Client: The target is the cyanophage baseplate Pam3 plug gp18 domain-containing protein: MGISTIPLRAIASQSVNVILAGQPCTIDLRQRGGRQYLSLSLNGTPICQGVLLVNRSAIVRAAYTGFIGDIAVIDTQGDDAPEYTGWGTRWFLAFNDAV

The starting antibody Fv, numbered sequentially along each chain, is: VH: QVQLQESGPGLVKPSETLSLTCTVSGGLADVSKDDWGWIRQPPGKGLEWIGSIDKSGSTNYNPSLKSRVTISVDTSKNQFSLKMNSMTAADTAVYYCARLFDVNLKVEITSKNILVVYWGQGTLVTVSS VL: QSALTQPPSVSGAPGQRVAISCTGSSALIGPEIYVHWYQQLPRTAPKLLIYGNDQRMSGVPDRFSGSQSGTSASLVITGLQPEDEADYFCQSTDKNTGGLVFGTGTKVTVL

This is the structural model for those sequences.
């Protein structure tokens, strides 16, 4: 049980394949209009698509039964939405398996 | 959680064809949307990858076995299978079906980095006359 | 043939540290090639323990750690426990063929 950080690069768009609580996932980040949007797939099935990232808001929420845990953005220096240049220094994408 | 179960004969005669099926169940498992593989382990020995089939249907086989191996998917039964021709005593092993995952922790990496995320229980196949 | 070489066995007393090396060619271990580790308890299937060099699977104690440098990878078990007695395999993807290559395997014995 715990919180882990999903490794991201400080670039505008990226797709990473990670295992979260034993669940093979794809996380897709896209830049649109100065903002970061997240899509999540589990076992090739979309769980959420195009979620606008804000600080400390759960991304998957209870509406997606069959996904263990949740993902949220953590701003270590304030209470602002993530900017892609700050991934891995100011903003972190965290996974919590206890939700 | 996804579960994998091998089925097929435990005994095969030399020169005959081995046919194994893996049934995929549980979770959000859909055999057509994921990558699958077969791995074997001779008794008391190490692990050998046999081959893989990805979500596009593209296969990749161990070069030492490729002439006699076929992996296929049956989406209607949520199963995938292994056929291996011309079996010999050297093919005696525990056969595992496997769920594969191409992990990518850095976007700059374009090569595949595949792991086995789920293993079946394994089924012993003995090749004996 | 491509090979990932591991020591055949390592041993330690409870509470001690053991390390398992995994070495191979640059086609098997390198900066863009992840090494994964599996634990196989007696008469069971292997199970994924660590992936992407150093990422622990859920439920794996933090006394297990992985690392990679050059053409070598390492699995370290600190605070060795009797239940850690098992076979351990490293594995990577051959960058030339896209095929999976397993290490020769290491038996960990708890004295």
């Amino acid at each position: 049980m715990g919180i882990s950080t999903i490794p991201l690069r400080a670039i505008a768009s990226q797709s990473v394949n990670v295992i979260l609580a034993g669940q093979p996932c794809t996380i897709d980040l896209r830049q649109r209009g100065g903002r970061q949007y997240l899509s999540l797939s589990l076992n090739g099935t979309p769980i959420c698509q195009g979620v606008l990232l804000v600080n400390r808001s759960a991304i998957v929420r209870a509406a997606y039964t069959g996904f263990i845990g949740d993902i949220a953005v953590i701003d270590t220096q304030g209470d602002d939405a993530p900017e892609y240049t700050g991934w891995g220094t100011r903003w972190f994408l965290a996974f919590n398996d206890a939700v | 959680q996804v579960q994998l179960q091998e089925s097929g004969p435990g005994l095969v005669k030399p020169s005959e064809t081995l046919s194994l099926t893996c049934t995929v169940s549980g979770g959000l498992a859909d055999v057509s949307k994921d990558d699958w593989g077969w791995i074997r382990q001779p008794p008391g020995k190490g692990l050998e990858w046999i081959g893989s089939i990805d979500k596009s249907g593209s296969t990749n086989y161990n070069p030492s076995l490729k002439s006699r191996v076929t992996i296929s998917v049956d989406t209607s039964k949520n199963q995938f299978s292994l056929k291996m021709n011309s079996m010999t005593a050297a093919d005696t092993a525990v056969y595992y079906c496997a769920r594969l995952f191409d992990v990518n922790l850095k976007v700059e990496i374009t090569s595949k980095n595949i792991l086995v995320v789920y293993w079946g229980q394994g089924t012993l196949v003995t090749v004996s006359s | 043939q491509s090979a990932l070489t591991q020591p055949p066995s390592v041993s330690g007393a409870p509470g001690q540290r053991v390390a398992i090396s995994c070495t191979g060619s640059s086609a098997l271990i390198g900066p863009e090639i992840y090494v994964h580790w599996y634990q196989q308890l007696p008469r069971t299937a292997p199970k994924l323990l660590i992936y992407g060099n150093d990422q622990r699977m859920s439920g794996v104690p933090d006394r297990f750690s992985g690392s990679q440098s050059g053409t070598s990878a390492s699995l370290v078990i600190t605070g060795l426990q009797p239940e850690d007695e098992a076979d351990y395999f490293c594995q990577s993807t051959d960058k030339n063929t896209g095929g999976l290559v397993f290490g020769t395997g290491t038996k960990v014995t708890v004295l």

Consultant: All structures and binding outcomes here are computed predictions, not measurements.

Client: How does a mutant fare with asparagine in place of VH Asp102, glutamine in place of VH Leu105 and histidine in place of VL Tyr51?

Consultant: It scores far below the starting design. In CDR-H3, Asp102 hydrogen-bonds through its backbone to target Asn17, while Leu105 grazes that strand. The VL framework's Tyr51 rests against target Ile19 and bonds to its backbone. Histidine may not reach as far, but the mutant has no reliable pose to show this.

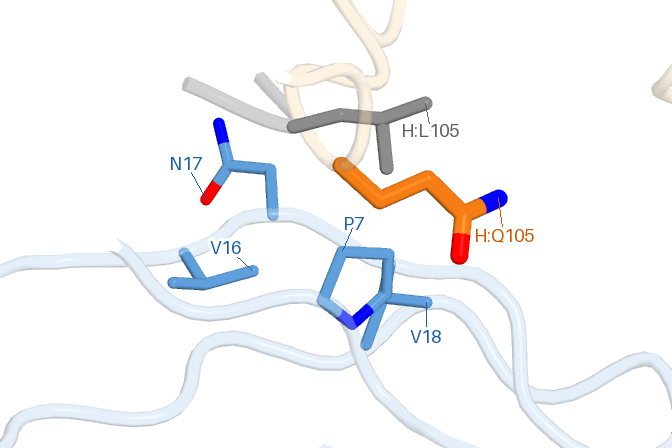
Glutamine in place of VH Leu105 near target Pro7 and Val16 to Val18, with the old side chain gray, the new orange and the target blue. Only one of the repeated predictions is pictured each time, with dashes for its possible hydrogen bonds; the discussion ignores those that don't recur across predictions.

Client: What about leucine in place of VH Phe101, asparagine in place of VH Leu115 and arginine in place of VL Tyr51?

Consultant: Binding is far less likely, by the model. VH Phe101 covers target Asn17, Val18, Ile19 and Pro24, and the other two also meet Ile19. No dependable pose emerges, plausibly because this hydrophobic cover becomes smaller and more polar.

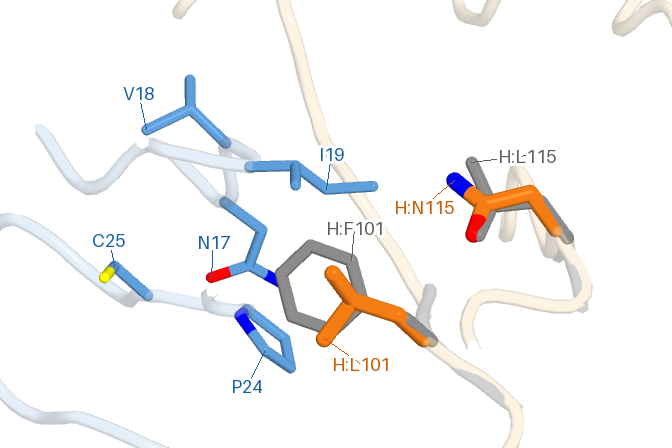
Leucine in place of VH Phe101 and asparagine in place of VH Leu115, overlaid on the earlier pose by target Ile19 and Pro24.

Client: And isoleucine in place of VH Val103, valine in place of VL Tyr51 and lysine in place of VL Met57?

Consultant: This scores far below the start, with uncertain placement. VH Val103 only brushes the target, but both original VL residues press on target Ile19. Losing a ring and adding charge there probably hurts.

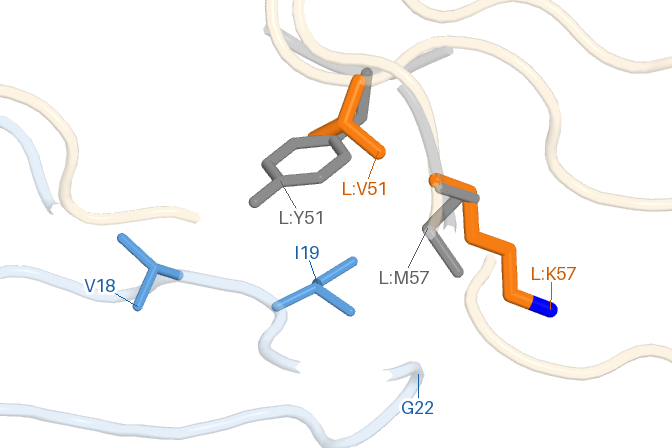
Valine in place of VL Tyr51 and lysine in place of VL Met57, overlaid on the earlier pose by target Ile19.

Client: Tyrosine in place of VH Arg99, with phenylalanine in place of VH Leu115?

Consultant: The model finds it much less likely to bind. VH Arg99 lies against target Pro24 and hydrogen-bonds to target Asn43. Rigid rings may fit poorly there or beside target Ile19, though their contacts are unresolved.

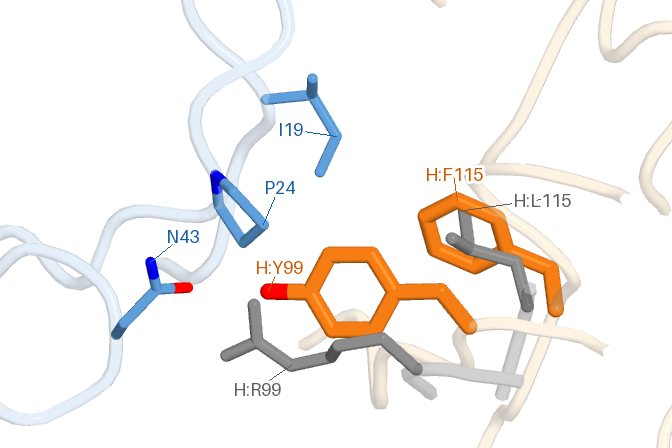
Tyrosine in place of VH Arg99 and phenylalanine in place of VH Leu115, with target Ile19, Pro24 and Asn43.

Client: Tyrosine in place of VH Lys33, with methionine in place of VH Leu115?

Consultant: Again it scores far below the start, without a trustworthy pose. Lys33, in CDR-H1, only skims the target's Asn43 loop, and methionine keeps VH 115 hydrophobic, so the contacts don't explain such a drop.

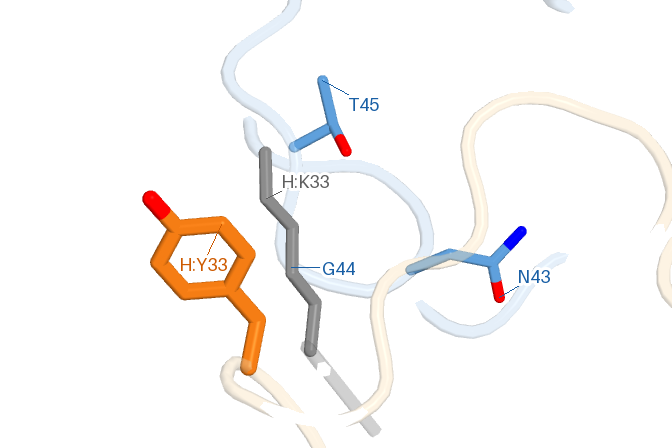
Tyrosine in place of VH Lys33, beside target Asn43, Gly44 and Thr45.

Client: How about tyrosine in place of VH Asp34 and glutamine in place of VH Glu108?

Consultant: That scores below the start, and its docking is unsure. VH Asp34 sits against target Asn43, where tyrosine may be too bulky. Neutral glutamine cannot keep VH Glu108's salt bridge to target Arg9.

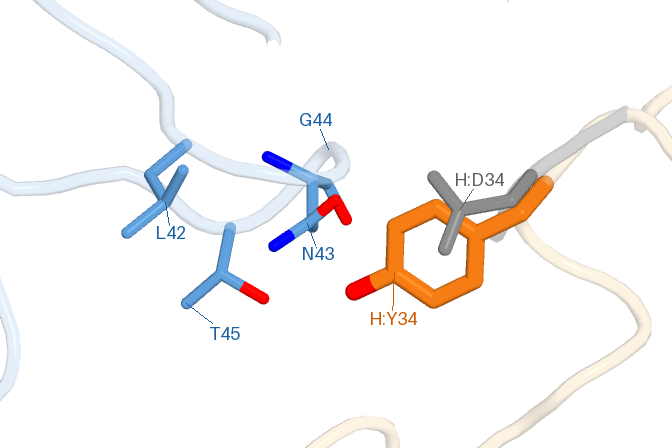
Tyrosine in place of VH Asp34, overlaid on the earlier pose by target Leu42 to Thr45.

Client: Lysine in place of VH Phe101, and asparagine in place of VL Ser58?

Consultant: By the model, it is far less likely to bind. Ser58, in CDR-L2, contacts target Ala21. With no settled pose, I can only suspect the other mutation, which brings charge to a largely nonpolar patch.

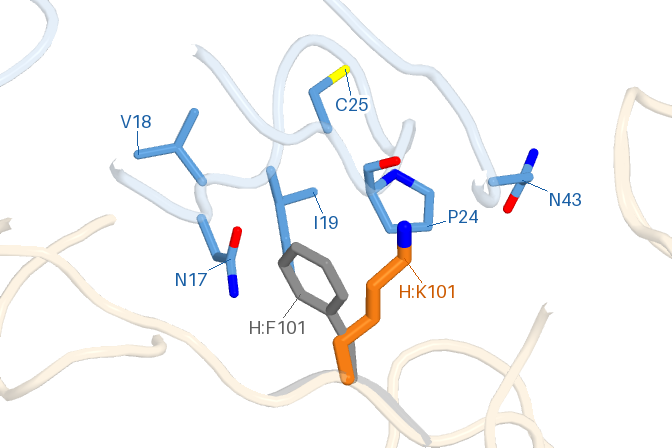
Lysine in place of VH Phe101, overlaid on the earlier pose by target Val18, Ile19 and Pro24.

Client: What of asparagine in place of VH Asp102, histidine in place of VH Asn104 and arginine in place of VH Val117?

Consultant: The mutant scores far below the start and cannot be placed reliably. VH Asn104 pairs backbone to backbone with target Asn17, and VH Val117 meets target Ile19 and Pro24. Histidine may disturb the pairing, or arginine may suit those nonpolar neighbours poorly.

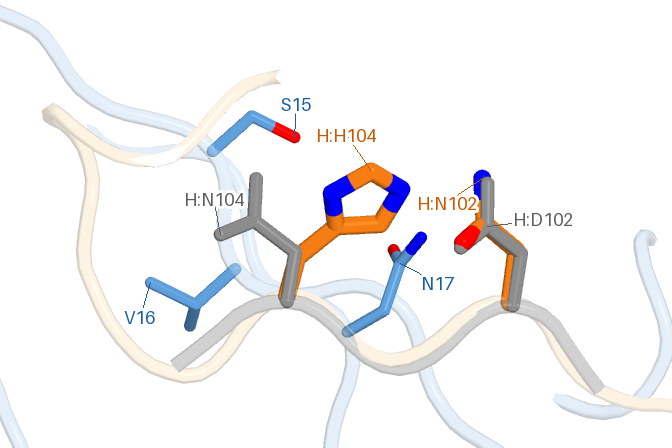
Histidine in place of VH Asn104 and asparagine in place of VH Asp102, overlaid on the earlier pose by target Ser15 to Asn17.

Client: Arginine in place of VH Leu105, with lysine in place of VL Tyr51?

Consultant: Predicted binding becomes far less likely. New contacts are unclear, but both mutations put charge along the target's strand, and target Ile19 loses an aromatic partner.

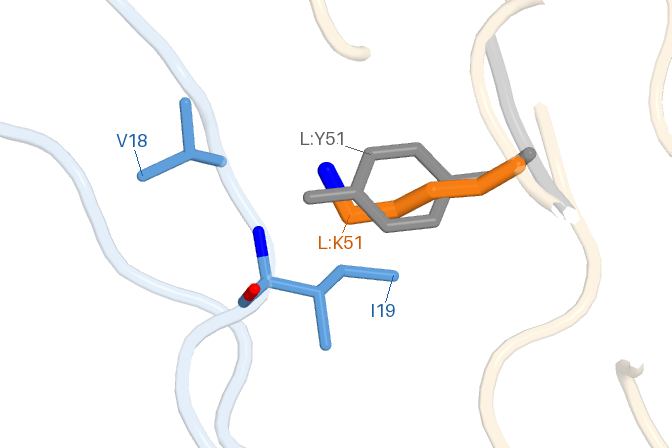
Lysine in place of VL Tyr51, overlaid on the earlier pose by target Val18 and Ile19.

Client: In VH, aspartate in place of Arg99, phenylalanine in place of Val103 and asparagine in place of Leu115?

Consultant: It scores far below the start, with no firm pose. Aspartate probably cannot span target Pro24 and Asn43, phenylalanine may crowd the strand, and asparagine offers target Ile19 little nonpolar surface.

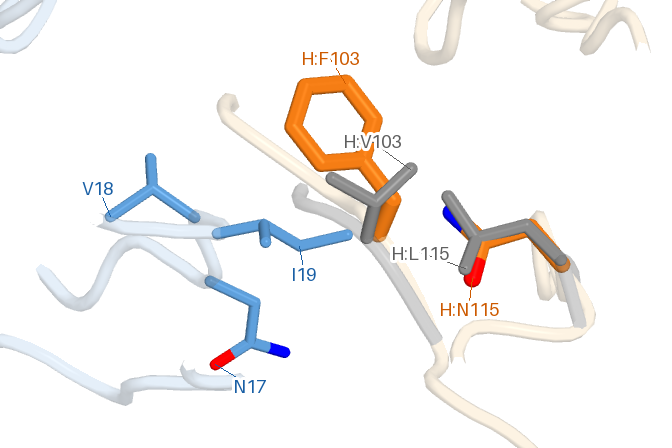
Phenylalanine in place of VH Val103 and asparagine in place of VH Leu115, with target Asn17 to Ile19.

Client: Glycine in place of VH Ala29, and methionine in place of VL Ile33?

Consultant: This scores above the start and becomes the best design so far, so both carry forward. These CDR-H1 and CDR-L1 positions make no persistent target contact before or after, leaving the gain unexplained.

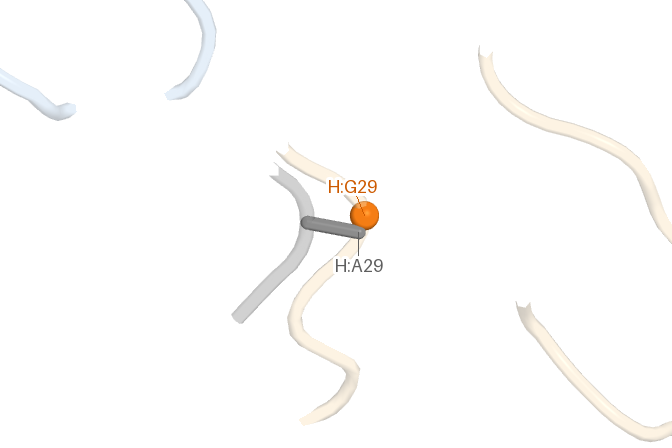
Glycine in place of VH Ala29, with no target residue near enough to draw.

Client: In VH, tryptophan in place of Phe101, tyrosine in place of Glu108 and lysine in place of Leu115?

Consultant: That scores far below the best design so far, and its pose is doubtful. Tryptophan may overfill phenylalanine's site, tyrosine cannot form the salt bridge to target Arg9, and lysine brings charge toward target Ile19.

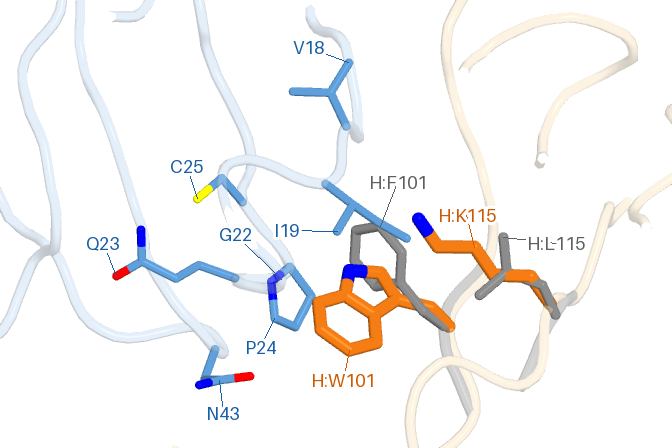
Tryptophan in place of VH Phe101 and lysine in place of VH Leu115, overlaid on the earlier pose by target Ile19 and Pro24.

Client: Also in VH, asparagine in place of Lys33, tryptophan in place of Val117 and histidine in place of Tyr118?

Consultant: The model rates binding much less likely and gives no clear placement. VH Lys33 is peripheral, but tryptophan may crowd target Ile19, and histidine may lose VH Tyr118's hydrogen bond to the backbone of target Gly22.

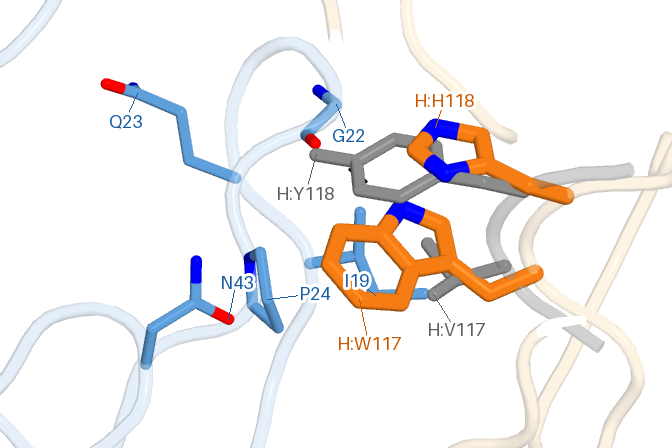
Tryptophan in place of VH Val117 and histidine in place of VH Tyr118, near target Ile19, Gly22 and Pro24.

Client: Leucine in place of VH Asp34, with asparagine in place of VH Asp102?

Consultant: It scores far above the best design so far, and both are kept. Leucine settles against target Asn43, which aspartate by now only grazes, while VH Asn102 retains the backbone bond to target Asn17. The pose shifts: VH Leu28 moves from target Leu42 to Asn43, and VH Val107 leaves target Ile11. VH Asn104 gains contact with target Val16 and switches a hydrogen bond from the backbone of target Ser15 to that of Asn17. Better packing or shedding two negative charges could explain the gain, but neither mutation is isolated.

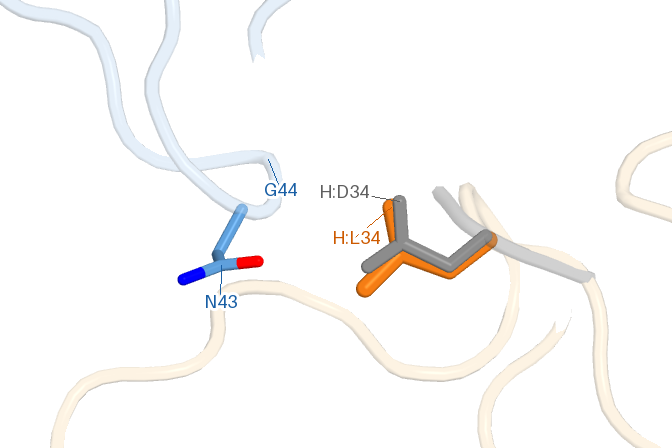
Leucine in place of VH Asp34 by target Asn43 and Gly44, with the old binder overlaid on the new pose.

Client: Aspartate in place of VH Asn102, with proline in place of VH Leu115?

Consultant: This is far less likely to bind, by the model. The backbone bond to target Asn17 survives, but proline hardly reaches target Ile19, although VH Val103 now does. Lost packing, proline's backbone constraint or the restored charge could be responsible.

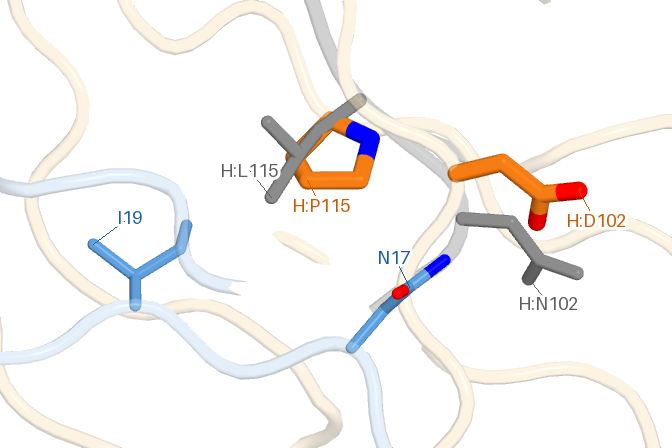
Aspartate in place of VH Asn102 and proline in place of VH Leu115, with target Asn17 and Ile19.

Client: And glycine in place of VH Leu28, isoleucine in place of VH Val117 and tyrosine in place of VL Ser58?

Consultant: The mutant scores above the best design so far, and all three carry forward. Glycine gives up most contact with target Asn43, but the backbone of VH Gly27 gains a hydrogen bond to it, perhaps through added flexibility. Isoleucine stays against target Pro24, and tyrosine leans on target Ala21, which serine by now only brushes.

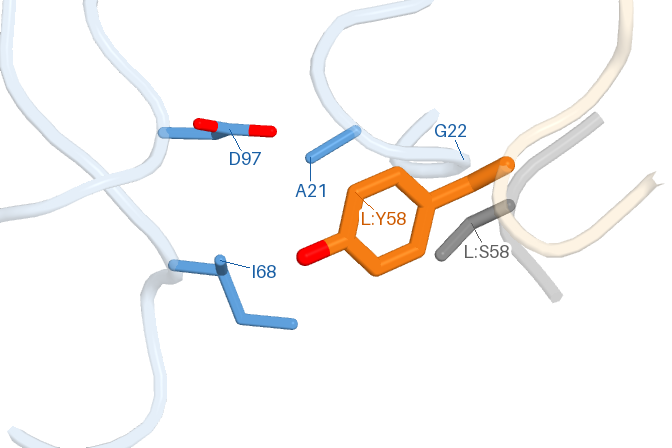
Tyrosine in place of VL Ser58, with target Ala21, Gly22, Ile68 and Asp97.

Client: Proline in place of VH Asp30, and glutamate in place of VH Ile117?

Consultant: It scores far below the best design so far, with no convincing pose. VH Asp30 scarcely meets target Asn43, though proline could distort CDR-H1. Glutamate's charge probably suits target Pro24 poorly.

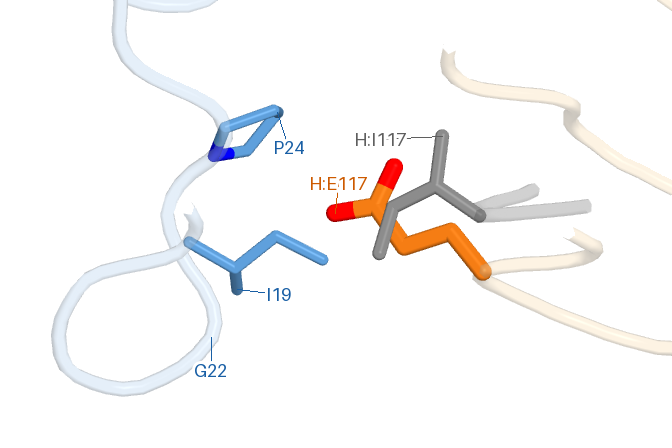
Glutamate in place of VH Ile117, near target Ile19, Gly22 and Pro24.

Client: Isoleucine in place of VH Leu115, and glutamine in place of VL Met57?

Consultant: This scores about level with the best design so far, and neither is kept. Both positions loosen on target Ile19, while VL Tyr58 gains contact with target Gly22, possibly compensating.

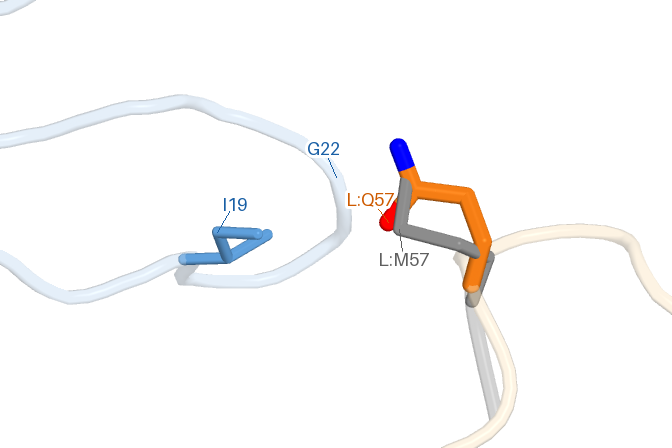
Glutamine in place of VL Met57, beside target Ile19 and Gly22.

Client: Which design is best overall?

Consultant: The one with VH Gly28, Gly29, Leu34, Asn102 and Ile117, plus VL Met33 and Tyr58. It scores far above the start, with a confidently predicted interface: VH: QVQLQESGPGLVKPSETLSLTCTVSGGGGDVSKLDWGWIRQPPGKGLEWIGSIDKSGSTNYNPSLKSRVTISVDTSKNQFSLKMNSMTAADTAVYYCARLFNVNLKVEITSKNILVIYWGQGTLVTVSS VL: QSALTQPPSVSGAPGQRVAISCTGSSALIGPEMYVHWYQQLPRTAPKLLIYGNDQRMYGVPDRFSGSQSGTSASLVITGLQPEDEADYFCQSTDKNTGGLVFGTGTKVTVL

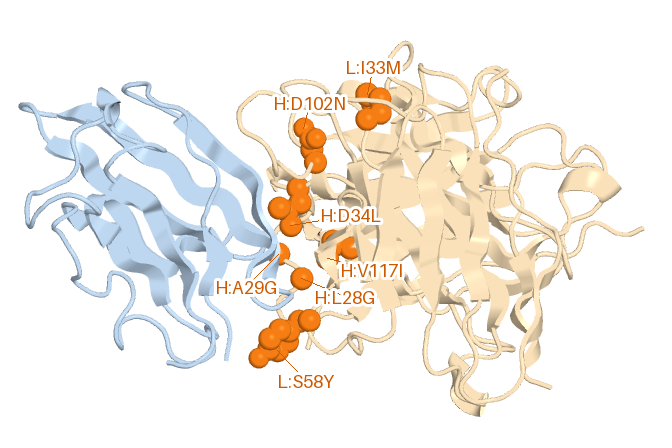
The final complex, target pale blue and binder pale orange, with side chains that differ from the start as orange spheres.

Client: What does this target want from a binder?

Consultant: The predictions favor hydrophobic cover over target Ile19 and Pro24: rings at VH Phe101 and VL Tyr51, and medium-sized nonpolar side chains at VH Leu115, VH Ile117 and VL Met57. VL Tyr58 extends that cover to target Ala21, and VH Val107 meets target Pro7 to Arg9.

They also favor two polar anchors. Target Asn17 takes backbone hydrogen bonds from neutral VH Asn102 and Asn104. Target Asn43 bonds to VH Arg99, Tyr118 and the Gly27 backbone, with VH Leu34 alongside.

Avoid new charges in the hydrophobic cover, bulkier rings at VH 101, 115 or 117, and replacing VL Tyr51 or VH Arg99. Since the mutations all come in groups, these preferences remain inferences.